# Substitutions in an antibody Fv against ThiamineS protein

The target was ThiamineS protein from Bacillota: MQKGAIVLDNGACVEVRAFSFIKEIFDRRGWPFPMEVPLEQECTAAELAEKLEIPPEKIEAVFVNGIIRKLNESVKPGDRVAFVPPGTPGPYRVILGIVGKKE

The starting Fv, numbered sequentially along each chain, was: VH: EVQLVQSGAEVKKPGESLKISCKGSGYSLDDEFIGWVRQMPGKGLEWMGIIYLLTSVTRYSPSFQGQVTISADKSISTAYLQWSSLKASDTAMYYCARNDVFEFNIDFWGQGTLVTVSS VL: DIQMTQSPSSLSASVGDRVTITCRASQSVRSFLNWYQQKPGKAPKLLIYAGSRLQSGVPSRFSGSGSGTDFTLTISSLQPEDFATYYCQQGYSDHWTFGQGTKVEVK

Structure prediction before any mutation:
């Protein structure tokens, strides 16, 4: 059987970006930046990362609509999401409230 | 098309206050970081600090901490650089610039505001 | 504070020359090193970021290399529009810093 056509509810999406090291994944996969990702229902940021096949060890935190969140927090259709890798340098860690330096 | 447009040149005397502006157009600045860079006459570039427009949280270079105030009004996509009391040594070109948080660089620059402080 | 030292401070070159500018950081900045071009009376322009990535719209004669503490900007064949001052900048620490600049002048 051909990989079945997935019929999505069109118009329900999240906008996804990523910081530097994770952005390299977008580049290697030829993904647009930012990327619109279909999302019909609320999920966690971790579940969104899994859907995109972004390894969880490459993610320390996420922005949802410009505000830092943990991976177990929700993302809903219409959100703007950015994945933050471990080792993100300053001054952004302080300004954005990324707790400590975790590598 | 992204543009950062700075306020016009200023001629001031020592002890006067000043607030210069940097307005973005052609895109939303909600998730943007605007930095300020000083260039003294005939000298190199000096990073002064940065502001996150969404939250107005700032970070200053140690050399400029307490010397200037960086602020923003996100409702009009504008960042500000402010002195409460200018010195002759503040004479310089001041650039605002978009700090690309995703690649840790400075990818768009305003045209600069020349500030001249003399008696 | 991470100090960025450029070499040379100035150089004279002719159109067609290969030009090499170096930037040394006082401690590792990993790959978070950027290069800018500034012409008199103009704002700086980003050329190279992340040590070696070419900014959109920048000619391929510009290249960057290095990691850690030692970085190089190369112009493979200098053009008339390349006479300018070049700055490196580290984006690694809490307080970004620029090198002192390298002026490339016509010989």
């Amino acid at each position: 059987m051909q990989k079945g056509a997935i019929v999505l509810d069109n118009g329900a999406c999240v906008e996804v970006r990523a910081f530097s090291f994770i952005k390299e994944i977008f580049d290697r996969r030829g993904w647009p930046f930012p990327m619109e990702v279909p999302l019909e229902q609320e999920c966690t940021a971790a579940e969104l990362a899994e859907k995109l096949e972004i390894p969880p060890e490459k993610i320390e935190a996420v922005f949802v609509n410009g505000i830092i969140r943990k991976l177990n927090e929700s993302v809903k259709p219409g959100d703007r999401v950015a994945f933050v890798p471990p080792g993100t340098p300053g001054p952004y860690r302080v300004i954005l409230g990324i707790v400590g330096k975790k590598e | 098309e992204v543009q950062l447009v700075q306020s016009g040149a200023e001629v001031k005397k020592p002890g006067e206050s000043l607030k210069i502006s940097c307005k973005g157009s052609g895109y939303s600045l909600d998730d943007e970081f605007i930095g300020w860079v000083r260039q003294m006459p005939g000298k190199g570039l000096e990073w002064m600090g940065i502001i996150y427009l969404l939250t107005s949280v700032t970070r200053y270079s140690p050399s400029f901490q307490g010397q200037v105030t960086i602020s923003a009004d996100k409702s009009i996509s504008t960042a500000y650089l402010q002195w409460s009391s200018l010195k002759a040594s503040d004479t310089a070109m001041y650039y605002c610039a978009r700090n690309d948080v995703f690649e840790f660089n400075i990818d768009f620059w305003g045209q600069g505001t020349l500030v001249t402080v003399s008696s | 504070d991470i100090q960025m030292t450029q070499s040379p401070s100035s150089l004279s070159a002719s159109v067609g020359d290969r030009v090499t500018i170096t930037c040394r950081a006082s401690q590792s900045v990993r790959s978070f090193l950027n290069w800018y071009q500034q012409k008199p009376g103009k704002a700086p322009k980003l050329l190279i970021y992340a040590g070696s990535r070419l900014q959109s719209g920048v000619p391929s004669r510009f290249s960057g290399s290095g990691s850690g503490t030692d970085f190089t900007l190369t112009i493979s064949s200098l053009q008339p529009e390349d006479f300018a001052t070049y700055y490196c900048q580290q984006g690694y620490s809490d307080h970004w810093t620029f090198g002192q600049g390298t002026k490339v002048e016509v010989k």

All structures and outcomes here were computed, and none was measured.

## Trial 1: H:glutamate 103 to tryptophan, L:tyrosine 92 to arginine, L:tryptophan 96 to tyrosine

On the binder's heavy chain, H:Glu103 formed a salt bridge with Lys23 (target residues carry no prefix). On its light chain, L:Tyr92 shared a backbone hydrogen bond with Gly90, and L:Trp96 rested against Pro91 and Tyr92.

As a result of these substitutions, much predicted affinity was lost, and the starting design remained the incumbent. The variant could not be placed reliably on the target, leaving the cause unclear.

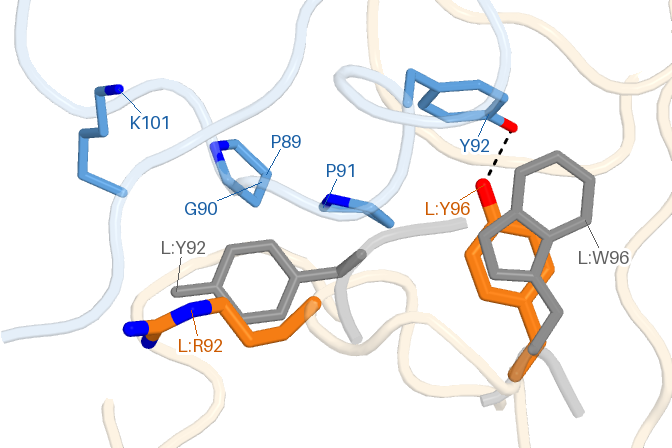
L:tryptophan 96 to tyrosine and L:tyrosine 92 to arginine, with old side chains gray, new ones orange, and target residues including Gly90, Pro91 and Tyr92 blue. Throughout, dashed lines are the polar contacts of just the one model drawn; the discussion ignores those that don't recur across predictions.

## Trial 2: H:threonine 58 to proline

H:Thr58, in the second heavy-chain binding loop (CDR-H2), only grazed Ile95. When proline was introduced into the incumbent, predicted binding held about steady, and the substitution was not kept. Proline grazed Ile95 too, suggesting that this side chain contributed little to the interface.

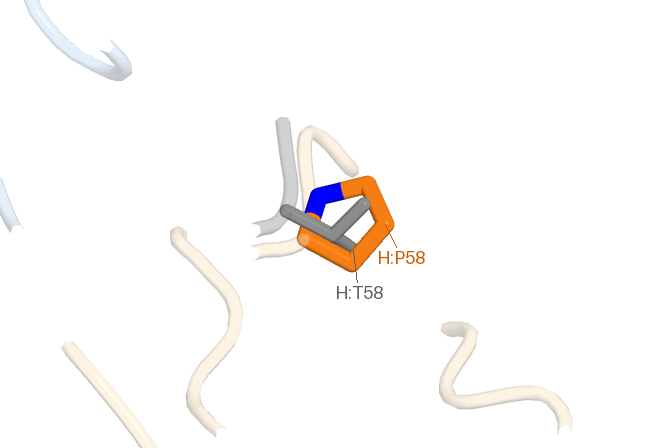
H:threonine 58 to proline, with no target residue near enough to draw.

## Trial 3: H:leucine 54 to proline, H:glutamate 103 to aspartate, L:aspartate 94 to proline

H:Leu54 lay against Gly66 and Ile67, H:Glu103 paired with Lys23, and L:Asp94 brushed Gly90, Pro91 and Val94.

As a variant of the incumbent, this design was a weaker predicted binder and was dropped. No dependable pose emerged. The prolines may have distorted their loops, or the shorter aspartate may have reached Lys23 poorly.

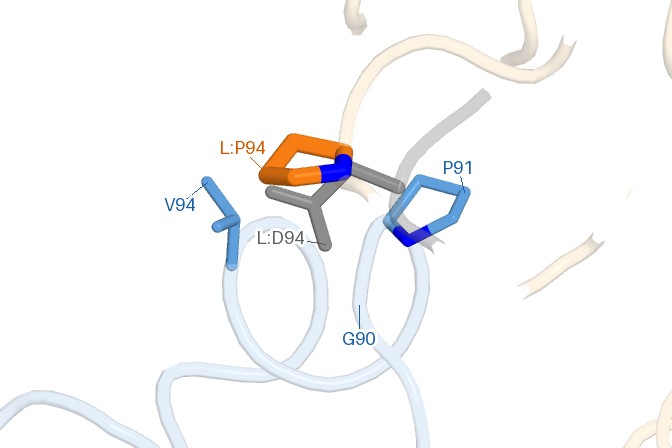
L:aspartate 94 to proline, beside target Gly90, Pro91 and Val94.

## Trial 4: H:phenylalanine 33 to tyrosine

H:Phe33, in CDR-H1, pressed against Tyr92, Ile95 and Leu96 on a target helix. Tyrosine here was a large loss for predicted binding, so phenylalanine stayed.

The modelled pose was uncertain, but the only chemical difference was a hydroxyl. This hydrophobic patch may have offered it neither room nor a hydrogen-bond partner to replace water.

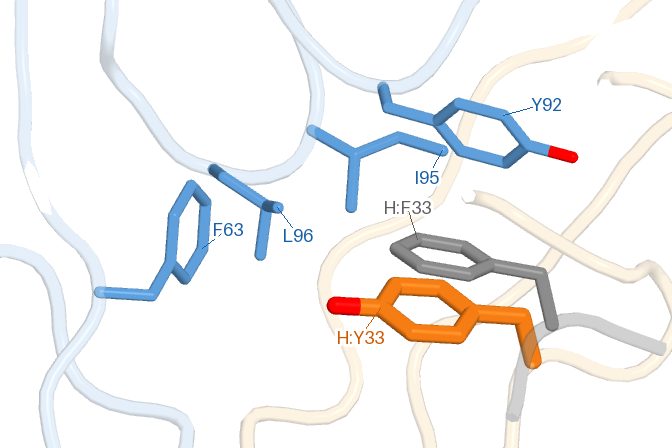
H:phenylalanine 33 to tyrosine, among target Phe63, Tyr92, Ile95 and Leu96.

## Trial 5: H:leucine 54 to tryptophan

H:Leu54, in CDR-H2, covered Gly66 and Ile67. Following its replacement with tryptophan, the Fv was expected to bind less tightly, and leucine was retained. The new contacts could not be assigned with confidence, though a broad, rigid ring may have fitted poorly so close to the target's backbone.

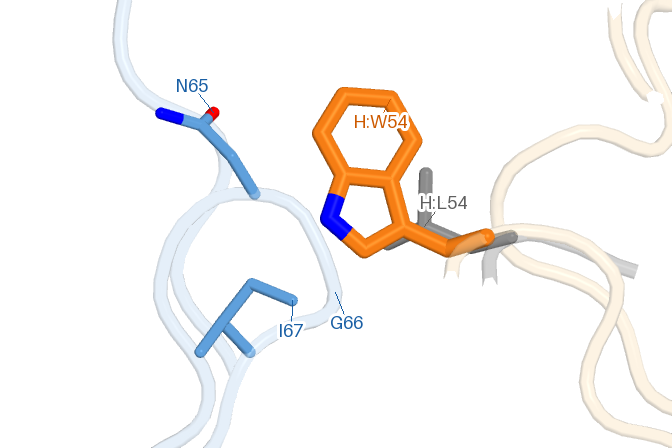
H:leucine 54 to tryptophan, near target Asn65, Gly66 and Ile67.

## Trial 6: H:valine 57 to lysine, L:tryptophan 96 to phenylalanine

H:Val57 contacted Ile95, while L:Trp96, in CDR-L3, met Pro91 and Tyr92 on the same helix. As a result of the two substitutions, predicted affinity was gained, and this design became the incumbent.

Both new residues kept their predecessors' partners, so the contacts did not explain the gain. The smaller ring may have fitted the helix better, but neither substitution was tested alone.

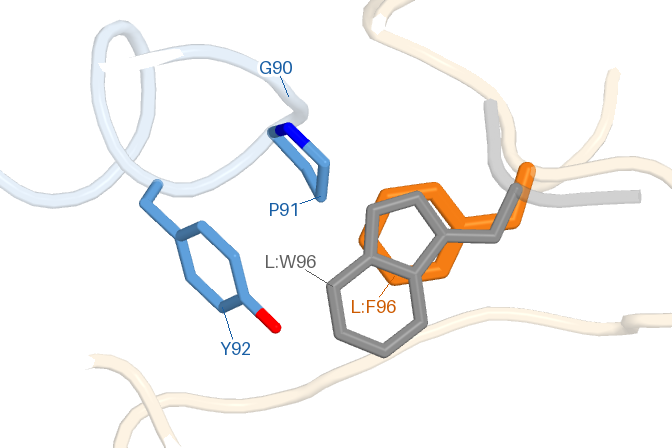
L:tryptophan 96 to phenylalanine, beside target Gly90, Pro91 and Tyr92.

## Trial 7: H:tyrosine 52 to phenylalanine, H:asparagine 99 to arginine

H:Tyr52 hydrogen-bonded to the backbone of Gly66 and leaned on Ile95 and Leu96. H:Asn99 just reached Tyr92.

When this pair was introduced into the incumbent, predicted binding declined sharply, and both substitutions were discarded. There was no trustworthy pose. Phenylalanine lacks the hydroxyl needed for the Gly66 bond, while arginine adds bulk and charge, and either could have hurt.

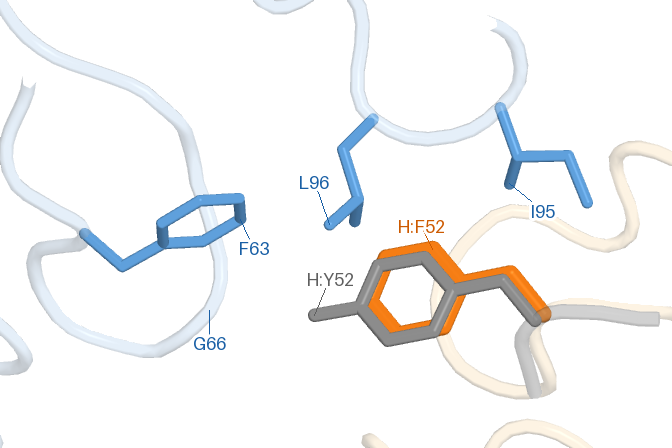
H:tyrosine 52 to phenylalanine, overlaid on the earlier design's pose with target Phe63, Gly66, Ile95 and Leu96.

## Trial 8: H:phenylalanine 104 to serine

H:Phe104, in CDR-H3, touched Phe19, Ser20, Thr88, Pro89 and Tyr92. The serine variant was a weaker predicted binder than the incumbent and was set aside.

Serine reached only Pro89. Elsewhere, H:Leu54 lost Ile67, while Gly90 gained a backbone hydrogen bond with L:Gly91 and contact with L:Phe96. These additions apparently could not replace a ring spanning two target loops and a helix.

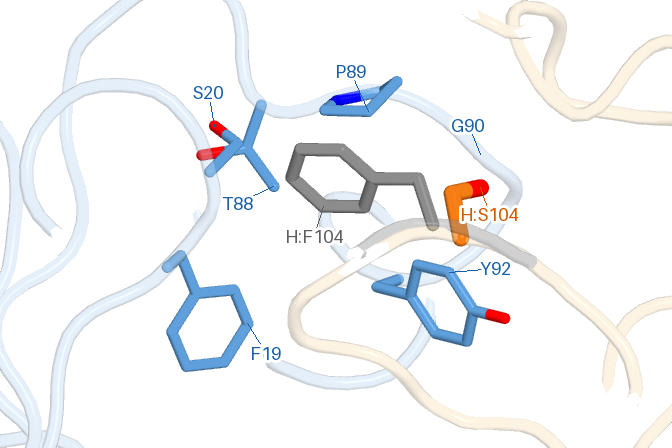
H:phenylalanine 104 to serine, among target Phe19, Ser20, Thr88, Pro89 and Tyr92.

## Trial 9: H:aspartate 31 to asparagine, H:isoleucine 50 to proline, H:phenylalanine 104 to leucine

H:Asp31 formed a salt bridge with Arg80, H:Ile50 touched Pro91, and H:Phe104 sat between the Phe19 and Pro89 loops. The combination was a large loss for computed binding and was not kept.

H:Asn31 had no stable contact, H:Pro50 met Ile95 instead, and H:Leu104 held only Pro89 and Tyr92. H:Asp30 took over the Arg80 salt bridge, and H:Arg59 lost Pro91. Reduced packing at H:104 probably contributed, as it seemed to with serine.

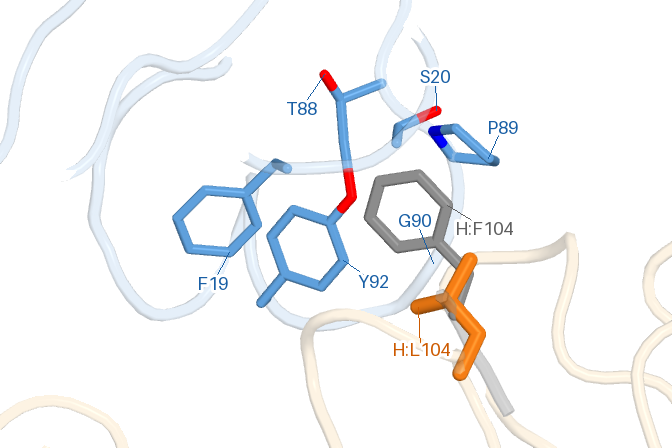
H:phenylalanine 104 to leucine, among target Phe19, Ser20, Thr88, Pro89 and Tyr92.

## Trial 10: H:phenylalanine 102 to tyrosine

H:Phe102, in CDR-H3, nestled against the target's Arg17, Ala18, Phe19 and Phe33, with a backbone hydrogen bond to Ser20. Following the change to tyrosine, the Fv was predicted to bind far more tightly, and it became the incumbent.

H:Tyr102 kept all those partners except Ala18, and H:Tyr52 gained packing against Phe63 and Gly66. The hydroxyl made no identified hydrogen bond to the target, so the contacts explained the gain only partly. A polar ring tip may have suited the surroundings of charged Arg17.

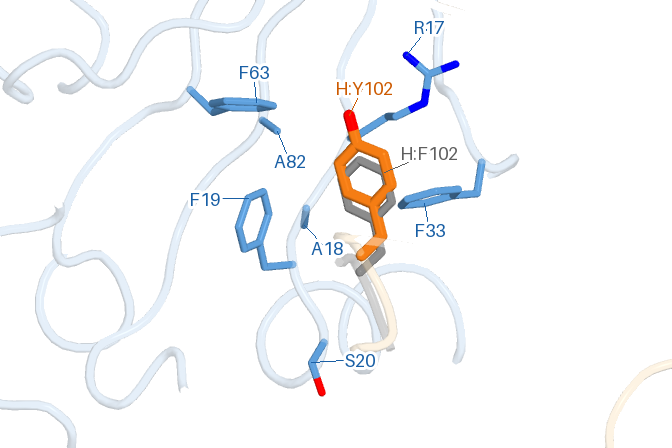
H:phenylalanine 102 to tyrosine, with target Arg17, Ala18, Phe19, Ser20 and Phe33.

## Trial 11: H:aspartate 100 to asparagine, L:arginine 30 to glycine, L:arginine 53 to lysine

H:Asp100 skimmed Tyr92, L:Arg30 lightly touched Phe21 and Gly87, and L:Arg53 formed a salt bridge with Glu24. As a result of these substitutions, modelled affinity rose, and all three were carried forward.

H:Asn100 still skimmed Tyr92, L:Gly30 had no lasting contact, and L:Lys53 preserved the bridge. The contacts gave no clear explanation, although removing two charges that lacked target partners may have lowered the cost of shedding water.

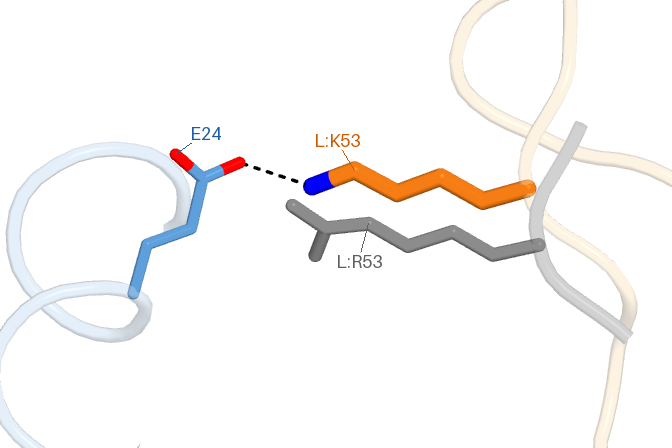
L:arginine 53 to lysine, beside target Glu24.

## Trial 12: H:aspartate 30 to threonine, L:phenylalanine 96 to tyrosine

In the incumbent, H:Asp30 formed a salt bridge with Arg80, and L:Phe96 lay against Pro91 and Tyr92. The double substitution was a heavy loss for predicted binding and was rejected.

H:Thr30 made no consistent contact, while L:Tyr96 kept Pro91 and hydrogen-bonded to Tyr92. L:Tyr92 gained Pro89, but H:Arg59 lost Val94, H:Asn99 lost its packing against Tyr92, and H:Tyr102 lost its Ser20 bond. The missing salt bridge or a shift to accommodate the hydroxyl may have outweighed the new bond.

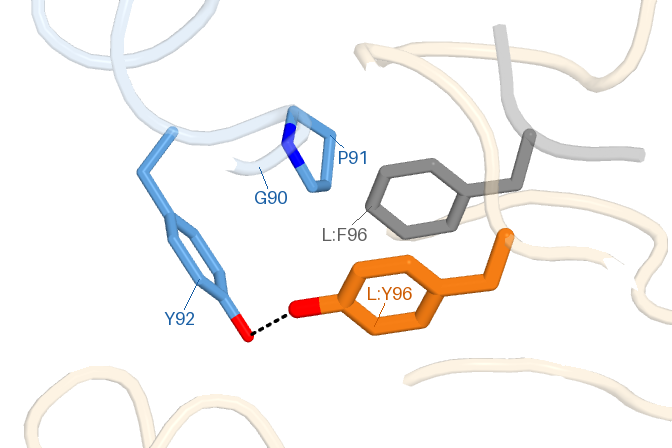
L:phenylalanine 96 to tyrosine, beside target Gly90, Pro91 and Tyr92.

## Trial 13: H:aspartate 31 to glutamate, H:glutamate 103 to threonine, L:lysine 53 to arginine

All three residues formed salt bridges: H:Asp31 with Arg80, H:Glu103 with Lys23, and L:Lys53 with Glu24. H:Asp31 also touched Phe63. The variant was a far weaker predicted binder, and the incumbent stood.

H:Glu31 switched to Arg17, H:Thr103 touched Lys23 without pairing charges, and L:Arg53 still bridged to Glu24. H:Ile50 gained Ile95, but packing against Gly66 and Ile67 was reduced. Losing two original bridges plausibly contributed; an acid one carbon longer can find a different partner.

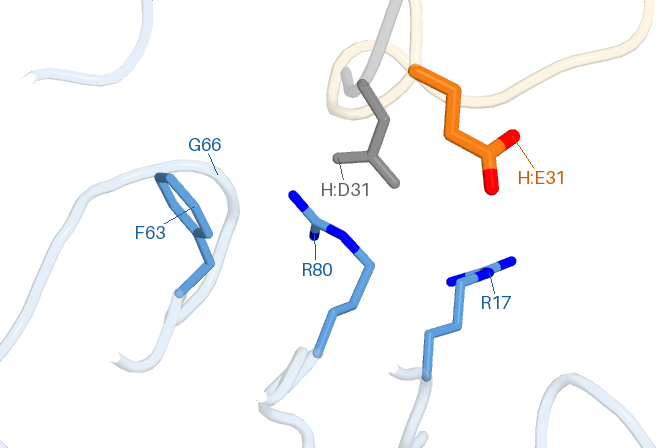
H:aspartate 31 to glutamate, with target Arg17, Phe63, Gly66 and Arg80.

## Trial 14: H:lysine 57 to isoleucine, L:serine 93 to glutamine

H:Lys57 by now only grazed Ile95, and L:Ser93 brushed Gly90 and Pro91. The pair was roughly binding-neutral in the prediction and was not adopted.

H:Ile57 settled against Ile95, L:Gln93 stayed peripheral, and H:Arg59 lost Val94. The packing gained and lost may have cancelled out.

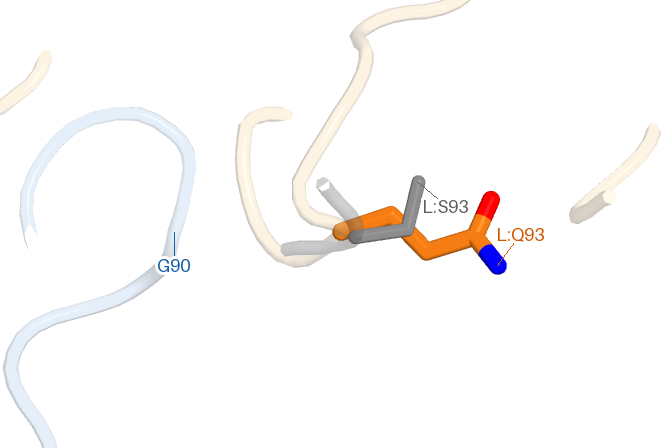
L:serine 93 to glutamine, near target Gly90.

## Trial 15: H:isoleucine 50 to tryptophan, L:serine 93 to leucine, L:phenylalanine 96 to leucine

H:Ile50 and L:Phe96 both pressed on Pro91, the latter also on Tyr92, while L:Ser93 skirted Gly90 and Pro91. Following these substitutions, the Fv was expected to bind far less tightly, and none was kept.

No reliable pose was found. Tryptophan may have crowded the helix, or leucine may have been a poor stand-in for the L:Phe96 ring.

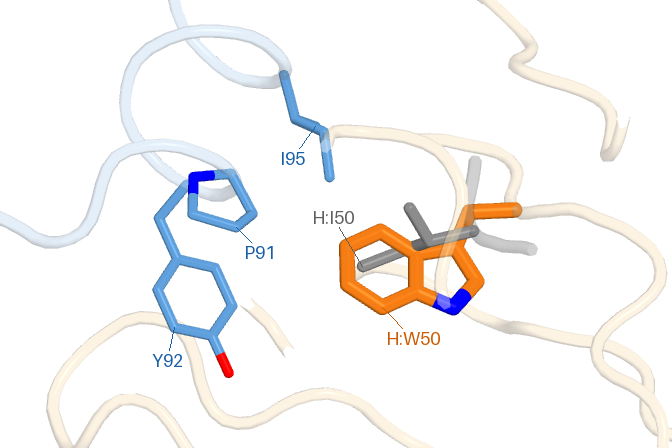
H:isoleucine 50 to tryptophan, beside target Pro91, Tyr92 and Ile95.

## Trial 16: H:phenylalanine 33 to isoleucine, L:tyrosine 92 to asparagine

H:Phe33 contacted the target's Tyr92, Ile95 and Leu96, and L:Tyr92 shared a backbone hydrogen bond with Gly90. When both substitutions were introduced, predicted binding declined, and the incumbent remained.

H:Ile33 kept the same partners, but L:Asn92 lost the bond and only brushed Pro89 and Gly90. H:Ile50 gained Ile95 as H:Arg59 lost it, H:Tyr52 lost packing against Phe63 and Gly66, and H:Glu103 sat near the like-charged Asp27. These scattered changes suggested an unfavorable shift across the interface.

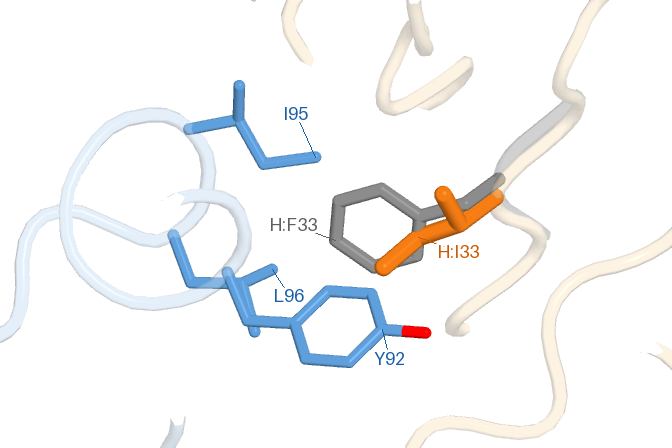
H:phenylalanine 33 to isoleucine, beside target Tyr92, Ile95 and Leu96.

## The resulting design

The best design came from trial 11 and was predicted to bind far better than the start. It combined H:Lys57, H:Asn100, H:Tyr102, L:Gly30, L:Lys53 and L:Phe96.

Its sequence was: VH: EVQLVQSGAEVKKPGESLKISCKGSGYSLDDEFIGWVRQMPGKGLEWMGIIYLLTSKTRYSPSFQGQVTISADKSISTAYLQWSSLKASDTAMYYCARNNVYEFNIDFWGQGTLVTVSS VL: DIQMTQSPSSLSASVGDRVTITCRASQSVGSFLNWYQQKPGKAPKLLIYAGSKLQSGVPSRFSGSGSGTDFTLTISSLQPEDFATYYCQQGYSDHFTFGQGTKVEVK

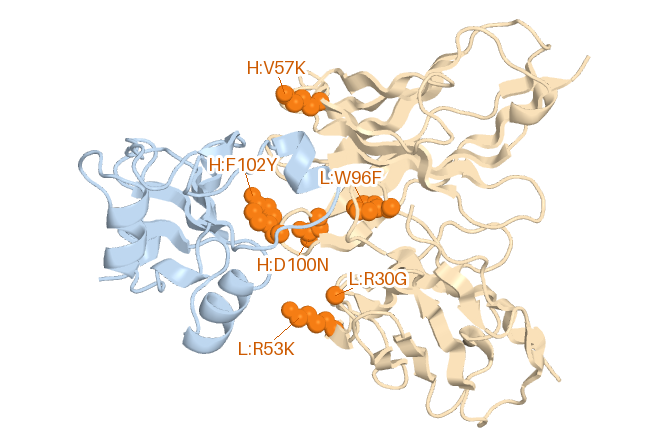
The whole final complex, with the target pale blue, the binder pale orange and side chains that differ from the start as orange spheres.

## What this target wants from a binder

The predictions favored hydrophobic packing along the target helix from Pro91 to Leu96, supplied chiefly by H:Phe33, H:Ile50, H:Tyr52 and L:Phe96. Around Phe19 they favored two aromatic rings: H:Phe104 and H:Tyr102, the only gain traced to a single substitution. Near Gly66, they favored keeping H:Leu54 and the hydrogen-bonding H:Tyr52.

The preferred design also matched charges, with H:Asp30 and H:Asp31 facing Arg80, H:Glu103 facing Lys23, and L:Lys53 facing Glu24. Every variant that altered one of those three binder acids fared worse, though always alongside other substitutions. H:57 and H:58 appeared more tolerant.

The predictions argued against shrinking H:Phe104 or putting tryptophan at H:54. They also made an added hydroxyl a matter of location: strongly favored at H:102, strongly disfavored at H:33, and suspect at L:96, where tyrosine was tried only in combinations.